Side-chain changes in a minibinder against an Actinomycetes ester cyclase

The starting design is a helical minibinder of 84 residues that rests its second and third helices against an ester cyclase from Actinomycetes. Every structure and effect described here is a prediction, and none rests on binding measurements.

Target sequence: MTTIDDVTQLVRDYGRLWDADAPRDLVDRVLAPEVVDHDPQPGQQPGREGLRQVLELYHAVFPDLRLTDDDVLVCADRAVLRWHATGTHEGDQLGIPATHREIRFAGIDIVRIEGGRVVERWGYGNDLQVQQQLS

Starting design: SKTSKEVLDEFLDRLDAKADELIDPKDKEKQKQFKKFKKIAKKNAKKIIKAAEKRGGLDDDTMAKLPFLQGQHLQTMEMLFGNQ

Backbone model:
Amino acid sequence: MTTIDDVTQLVRDYGRLWDADAPRDLVDRVLAPEVVDHDPQPGQQPGREGLRQVLELYHAVFPDLRLTDDDVLVCADRAVLRWHATGTHEGDQLGIPATHREIRFAGIDIVRIEGGRVVERWGYGNDLQVQQQLS
Amino acid sequence: SKTSKEVLDEFLDRLDAKADELIDPKDKEKQKQFKKFKKIAKKNAKKIIKAAEKRGGLDDDTMAKLPFLQGQHLQTMEMLFGNQ
């Protein structure tokens, strides 16, 4: 049985996936195996394993990445997470030599929840501002 | 089955093709920047390939990582060399 409090906690745990020190098994507890990412990164494989790849990349590039869940809004089987994050650019895995700058991210994710796990996501971020910080 | 060299060459060929799309052949500064970018991309791809070789070969899970890495590098090229 899923309550609003349970859904809210799931969405906050979804936000914690992005923290560089998140427990490794959190991905398995939060994301359904066949989760659909409607806004995938280029080359992302489908499902939970594709999102695991994205998380691993971001943690490698920003080993101190920290996300703050600014707003969590729950309506029926959908939730909205408005967030910001910071991380220090220390990895070369994006093809840009480490700048050692603090990078500020912000965005909104929408998730659909079924069976106590995220089954779909949409994600929208401040890509242009991030590009300017990495230039 | 493909060799490590063939896999690496295919990875880099896609970056060369994108560079041909985005970079004026007469723009010497951007061509120089692409050479530096490509060295980093090659290093990143080699890390994945070498890790797979240590585990006994180019397994399916490791080979799934190369298209993702390539996609990330292509997106970075749009940022660095595209009309932004």

Binder helix 2 lies along the target loop running from D92 to P97. Helix 3 reaches that same loop, a second target loop from Q41 to Q45, and the target's helical residues Q53, V54, L57 and Q131. Each candidate below carries one or more changes to the binder and is compared with the template, meaning the best design so far. At first, the template is the starting design.

1. F68→W enlarges a helix 3 residue that packs against target G43, Q44, Q53, V54 and L57. The change is expected to reduce affinity sharply. The candidate has no reliable bound arrangement, so its contacts cannot be read. The larger indole ring may not fit between the target's loop and helix.

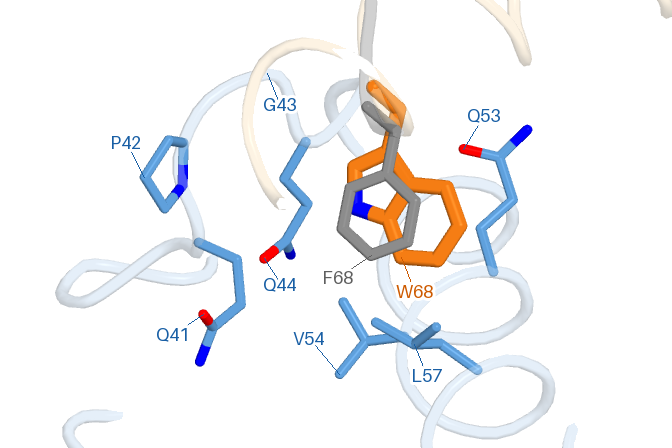
F68→W, with the old side chain in gray, the new one in orange, and target residues including G43, Q53, V54 and L57 in blue. Here and below, any dashes link polar atoms that lie close in one sampled model; the text goes by what most predictions agree on, which may be fewer bonds.

2. N44→H + Q75→Y alters both contacting helices. N44 hydrogen-bonds to the backbone of target D92, and Q75 rests against target P42. Together the changes are expected to reduce affinity greatly, and the binder's placement becomes uncertain. Either ring might crowd its loop, but the two effects cannot be separated.

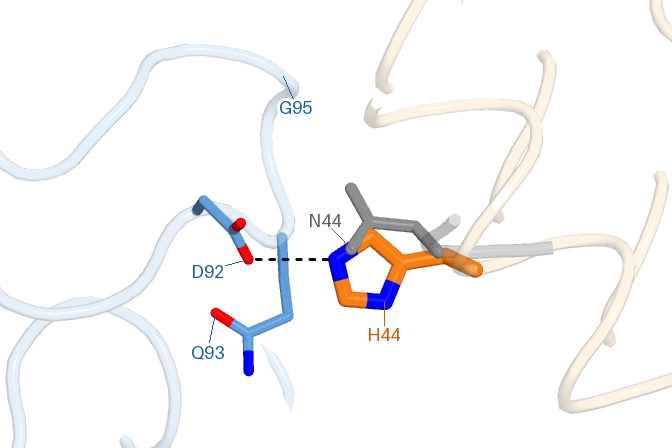
N44→H beside target D92, Q93 and G95.

3. N44→D puts an acid in place of the amide that bonds to the target's D92 backbone. This is expected to reduce affinity by a wide margin. No dependable complex emerges. Aspartate is close to asparagine in size, but its charged side chain cannot donate a hydrogen bond and may be repelled by target D92.

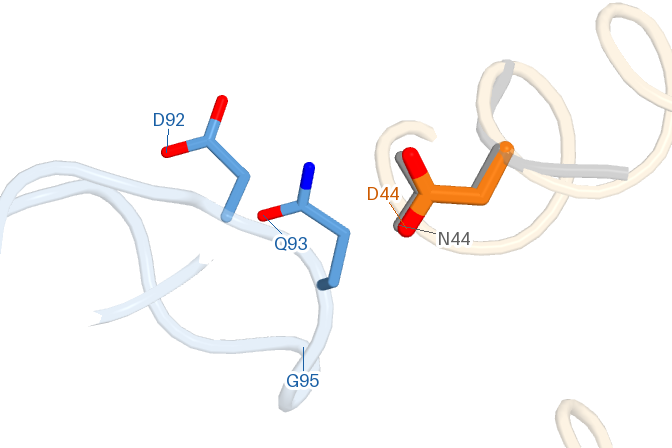
N44→D with target D92, Q93 and G95.

4. K43→E reverses the charge of a helix 2 residue that forms a salt bridge with target D92. Affinity is expected to stay about the same, and the template keeps K43. The glutamate makes no lasting target contact. The bridge therefore seems to contribute little, as is common for ion pairs exposed to water.

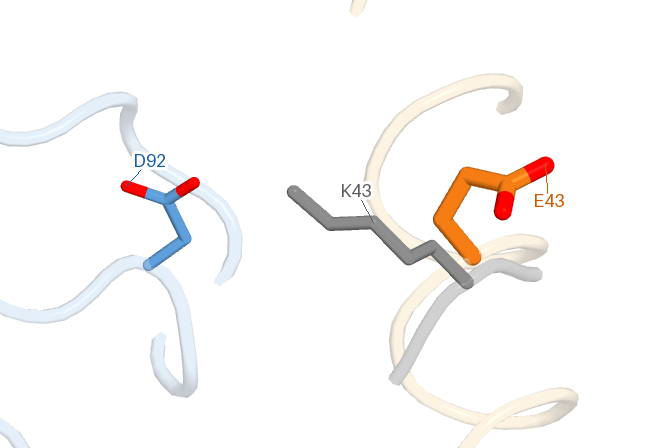
K43→E and target D92.

5. L69→G removes a helix 3 side chain that only grazes target Q93. The change is expected to reduce affinity severely, and it leaves the binding geometry unresolved. So faint a contact hardly explains the loss. Leucine may instead support the binder's own structure, while flexible glycine tends to destabilize helices.

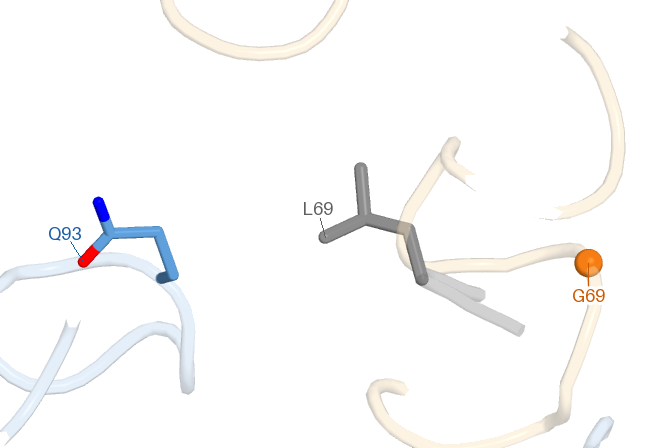
L69→G overlaid on the template's pose, near target Q93.

6. F68→H places a smaller, more polar ring where phenylalanine meets target G43, Q44, Q53, V54 and L57. Histidine is expected to reduce affinity steeply. The binder cannot be placed with confidence. Taken with the tryptophan result, this suggests that aromatic character alone is insufficient, and that size and hydrophobicity matter.

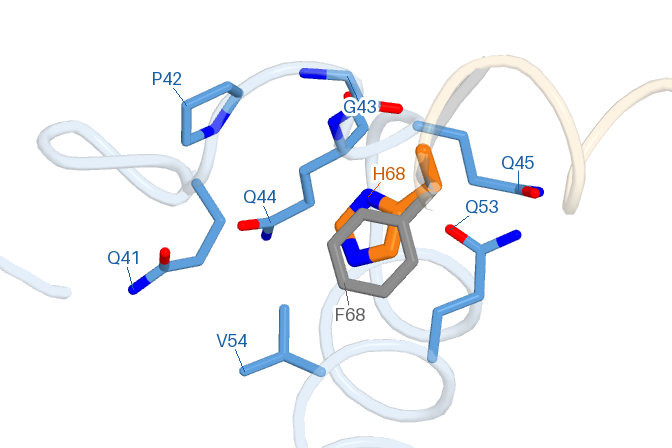
F68→H overlaid on the template's pose, among target G43, Q44, Q53 and V54.

7. L69→Q makes the residue at the edge of target Q93 polar. It is expected to reduce affinity greatly, with no trustworthy complex to inspect. Glutamine suits helices, so flexibility is unlikely to explain both this result and the glycine one. A more plausible shared cause is the loss of leucine's hydrophobic packing.

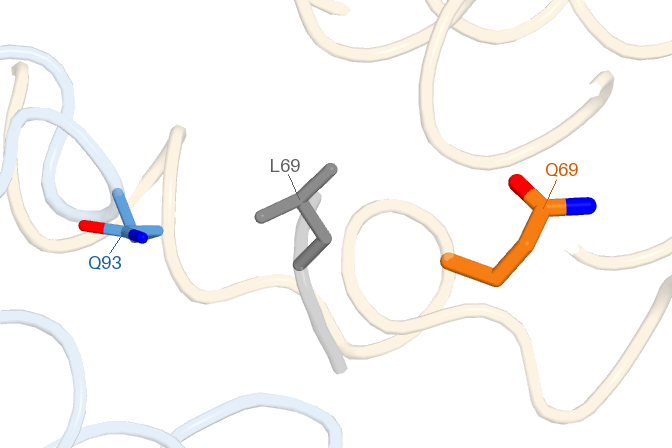
L69→Q overlaid on the template's pose, beside target Q93.

8. N44→R brings a long, positive side chain to the position that bonds to the backbone of target D92. Arginine is expected to reduce affinity sharply, and its contacts remain undetermined. A charge opposite to that of target D92 is evidently not enough. The site probably depends on the reach and geometry of a short, neutral amide.

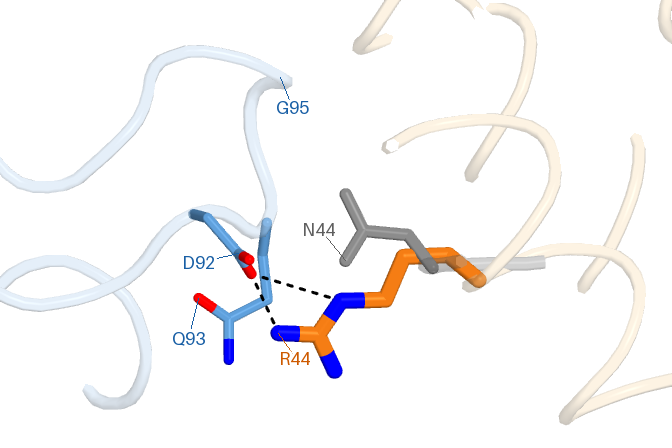
N44→R near target D92, Q93 and G95.

9. G71→Y adds a large ring where helix 3 just brushes target P42. The addition is expected to reduce affinity substantially. No convincing bound position is found. Glycine may let the helix approach this loop closely, leaving too little room for tyrosine.

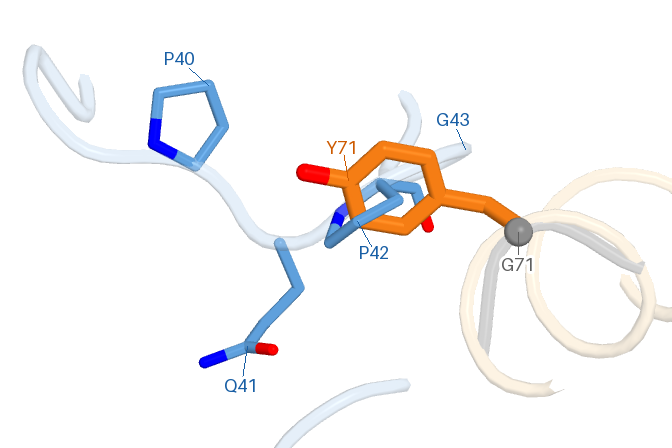
G71→Y overlaid on the template's pose, alongside target P40, Q41, P42 and G43.

10. F37→D + F68→H replaces two phenylalanines, the first lying on target G95 and the second between target G43 and Q44 and the helix bearing V54. The pair is expected to reduce affinity severely, and the complex is poorly defined. Because F68→H has a large effect alone, this candidate says little about position 37.

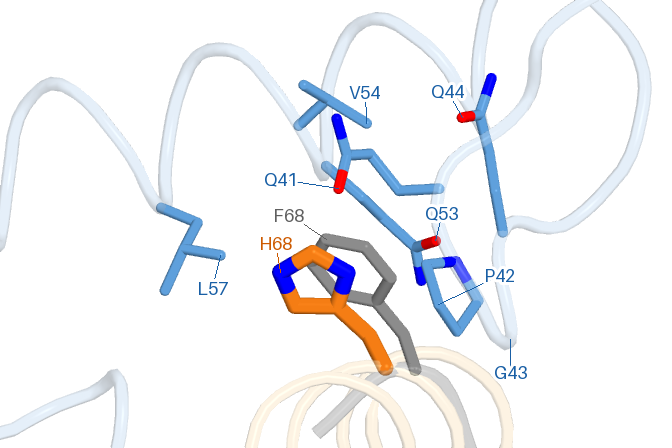
F68→H overlaid on the template's pose, with target G43, Q44, Q53, V54 and L57.

11. F68→Q substitutes a flexible amide for the ring that contacts target G43, Q44, Q53, V54 and L57. This is expected to reduce affinity greatly. Once more there is no reliable placement. Glutamine presumably lacks the broad nonpolar face that lets phenylalanine span loop and helix.

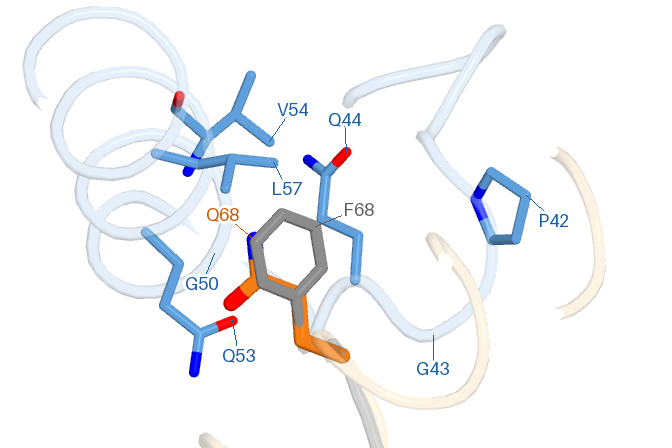
F68→Q overlaid on the template's pose, near target G43, Q44, Q53, V54 and L57.

12. I40→W enlarges a helix 2 residue seated on target G95 and P97. Tryptophan is expected to reduce affinity steeply, and the prediction settles on no credible complex. Isoleucine probably fits closely against the loop, so a much bulkier group could push the helix away.

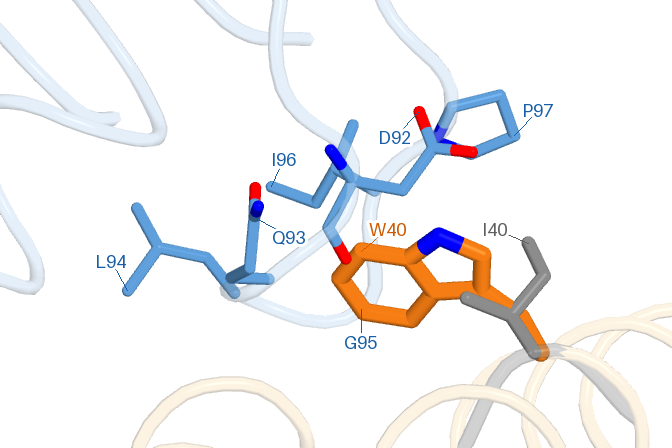
I40→W overlaid on the template's pose, against the target loop from D92 to P97.

13. P67→K replaces a helix 3 proline that lightly touches target G43. The change is expected to enhance affinity, and this candidate becomes the template. Lysine touches target G43 just as lightly, while binder H73 gains packing against target G95. Removing the backbone constraint of proline may let the helix settle more favorably.

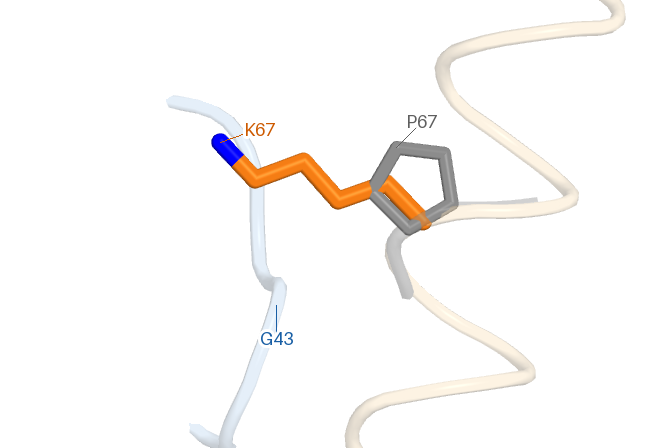
P67→K next to target G43.

14. Q33→K + K36→R alters two helix 2 residues, neither in sustained contact with the target. Together they are expected to enhance affinity, and both enter the template. The new side chains also make no stable target contact, so contacts do not explain the gain. Added positive charge may complement the acidic target, or the helix may be steadier, but neither change can be credited alone.

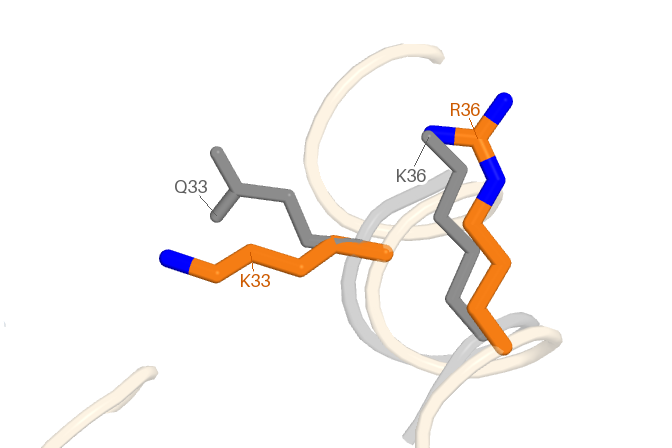
Q33→K + K36→R, with no target residue near enough to be drawn.

15. F68→T puts a small, branched alcohol in place of the ring lodged among target G43, Q44, Q53, V54 and L57. It is expected to reduce affinity and is not retained. Threonine hydrogen-bonds to the target's G43 backbone. Binder A64 and L69 gain packing on target Q45 and Q93, respectively, and binder Q72 trades its bond to the target's P42 backbone for one to target Y58. These contacts apparently cannot make up for the ring's lost packing.

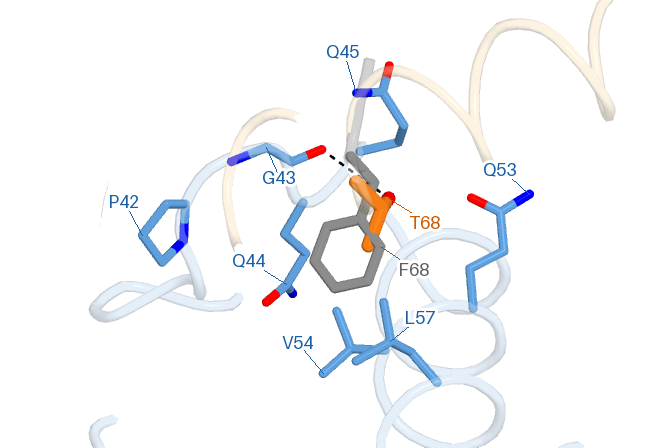
F68→T among target G43, Q44, Q53, V54 and L57.

16. Q72→R + Q75→L replaces two helix 3 glutamines. In the current template, Q72 hydrogen-bonds to target Q41 and the P42 backbone and lies against target L57, while Q75 rests on target P42. The combination is expected to reduce affinity sharply. R72 keeps the Q41 bond and L57 contact, and L75 still meets P42, but the backbone bond disappears. Elsewhere, binder A64 reaches target Q45, and binder M79 leaves target I96 while its backbone bonds to target Q131. The lost P42 bond is a plausible cause, although neither change is isolated.

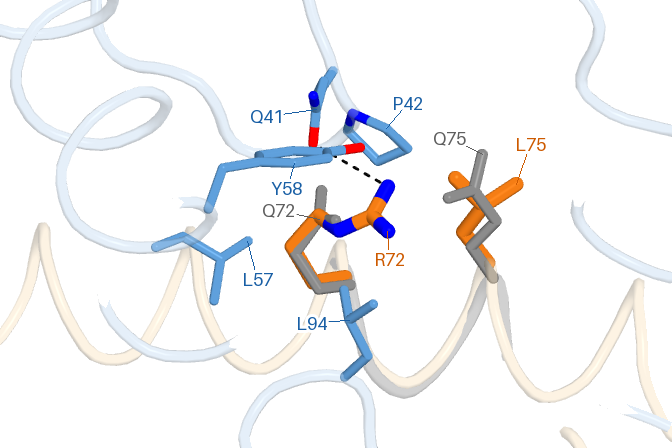
Q72→R + Q75→L with target Q41, P42, L57, Y58 and L94.

17. Q72→W exchanges the amide that bonds to target Q41 and the P42 backbone, and touches L57, for a large ring. This is expected to reduce affinity greatly. Tryptophan packs against target Q41, L57, Y58 and L94 but makes neither hydrogen bond. Binder H73 swaps its contact with target G95 for a bond to the target's Q93 backbone, binder A64 meets target Q45, and binder M79 loses target I96. Both replacements at position 72 forfeit the P42 bond, which suggests that extra packing is a poor substitute for it.

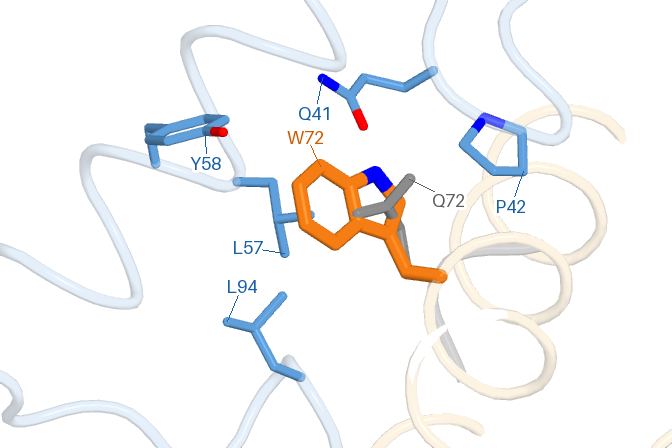
Q72→W among target Q41, P42, L57, Y58 and L94.

18. K67→N shortens and neutralizes the residue that skims target G43. Affinity is expected to remain essentially unchanged, so K67 stays. Asparagine gains a hydrogen bond to the target's G43 backbone, while binder H73 loses its contact with target G95. Since lysine and asparagine perform alike, the earlier gain here probably owes more to removing proline than to adding charge.

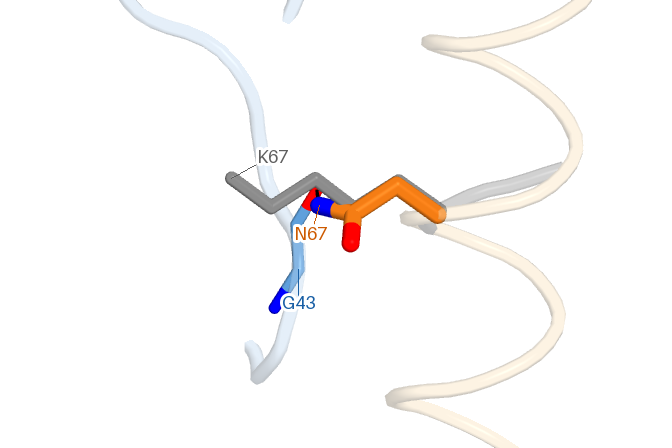
K67→N beside target G43.

19. H73→L places an aliphatic side chain where helix 3 lies against target L94 and G95. Leucine is expected to enhance affinity and joins the template. It packs against target L94 alone. Binder I40 now reaches target D92, and binder N44 adds a hydrogen bond to target D92 and packing on Q93, although binder M79 loses target I96. A nonpolar partner probably suits target L94 better and may help the loop seat against helix 2.

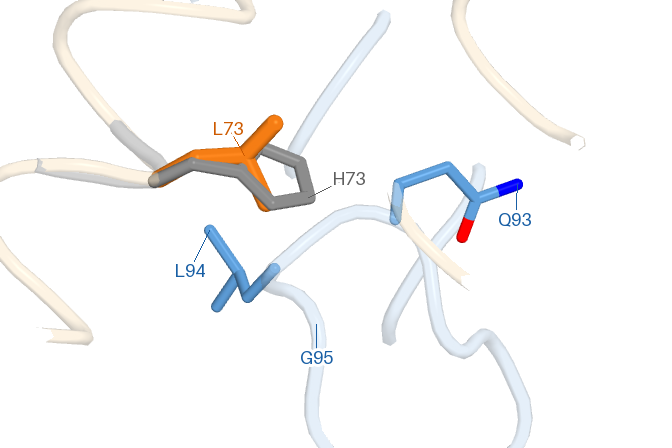
H73→L with target Q93, L94 and G95.

The best design overall is candidate 19, which carries Q33→K + K36→R + P67→K + H73→L. Together these changes are expected to enhance affinity greatly over the starting design, and the interface is predicted with confidence.

Final design: SKTSKEVLDEFLDRLDAKADELIDPKDKEKQKKFKRFKKIAKKNAKKIIKAAEKRGGLDDDTMAKLKFLQGQLLQTMEMLFGNQ

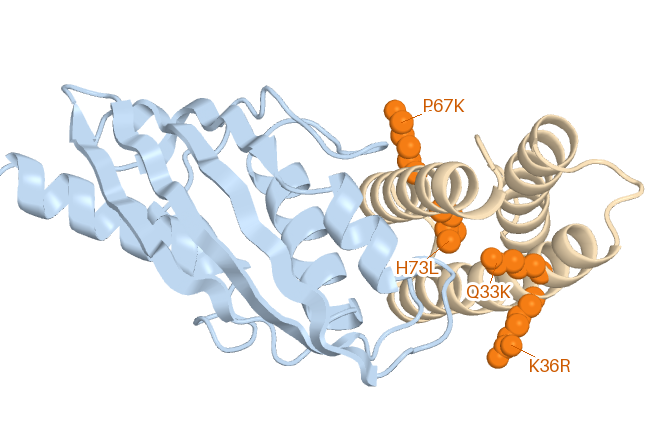
The whole final complex, with the target in pale blue, the binder in pale orange, and side chains that differ from the start as orange spheres.

The predictions favor a binder that combines closely fitted hydrophobic groups with neutral amides that bond to the backbone of the target's loops. On helix 3, phenylalanine at 68 spans the target's G43 loop and V54 helix better than any replacement tried. Glutamine at 72 bonds to target Q41 and P42, and leucine at 73 meets target L94. On helix 2, isoleucine at 40 and asparagine at 44 hold the target loop from D92 to P97. Binder F37, K65, Q75, T76 and M79 complete the interface, although none is tested alone, and the salt bridge from binder K43 appears dispensable.

Around these contacts, the predictions favor leucine at binder position 69, glycine over a large ring at 71, lysine or asparagine over proline at 67, and the K33 and R36 pair. They argue against tryptophan at 40, 68 or 72, a charge of either sign at 44, polar replacements at 68 or 69, and giving up the hydrogen bond to the target's P42 backbone for more packing.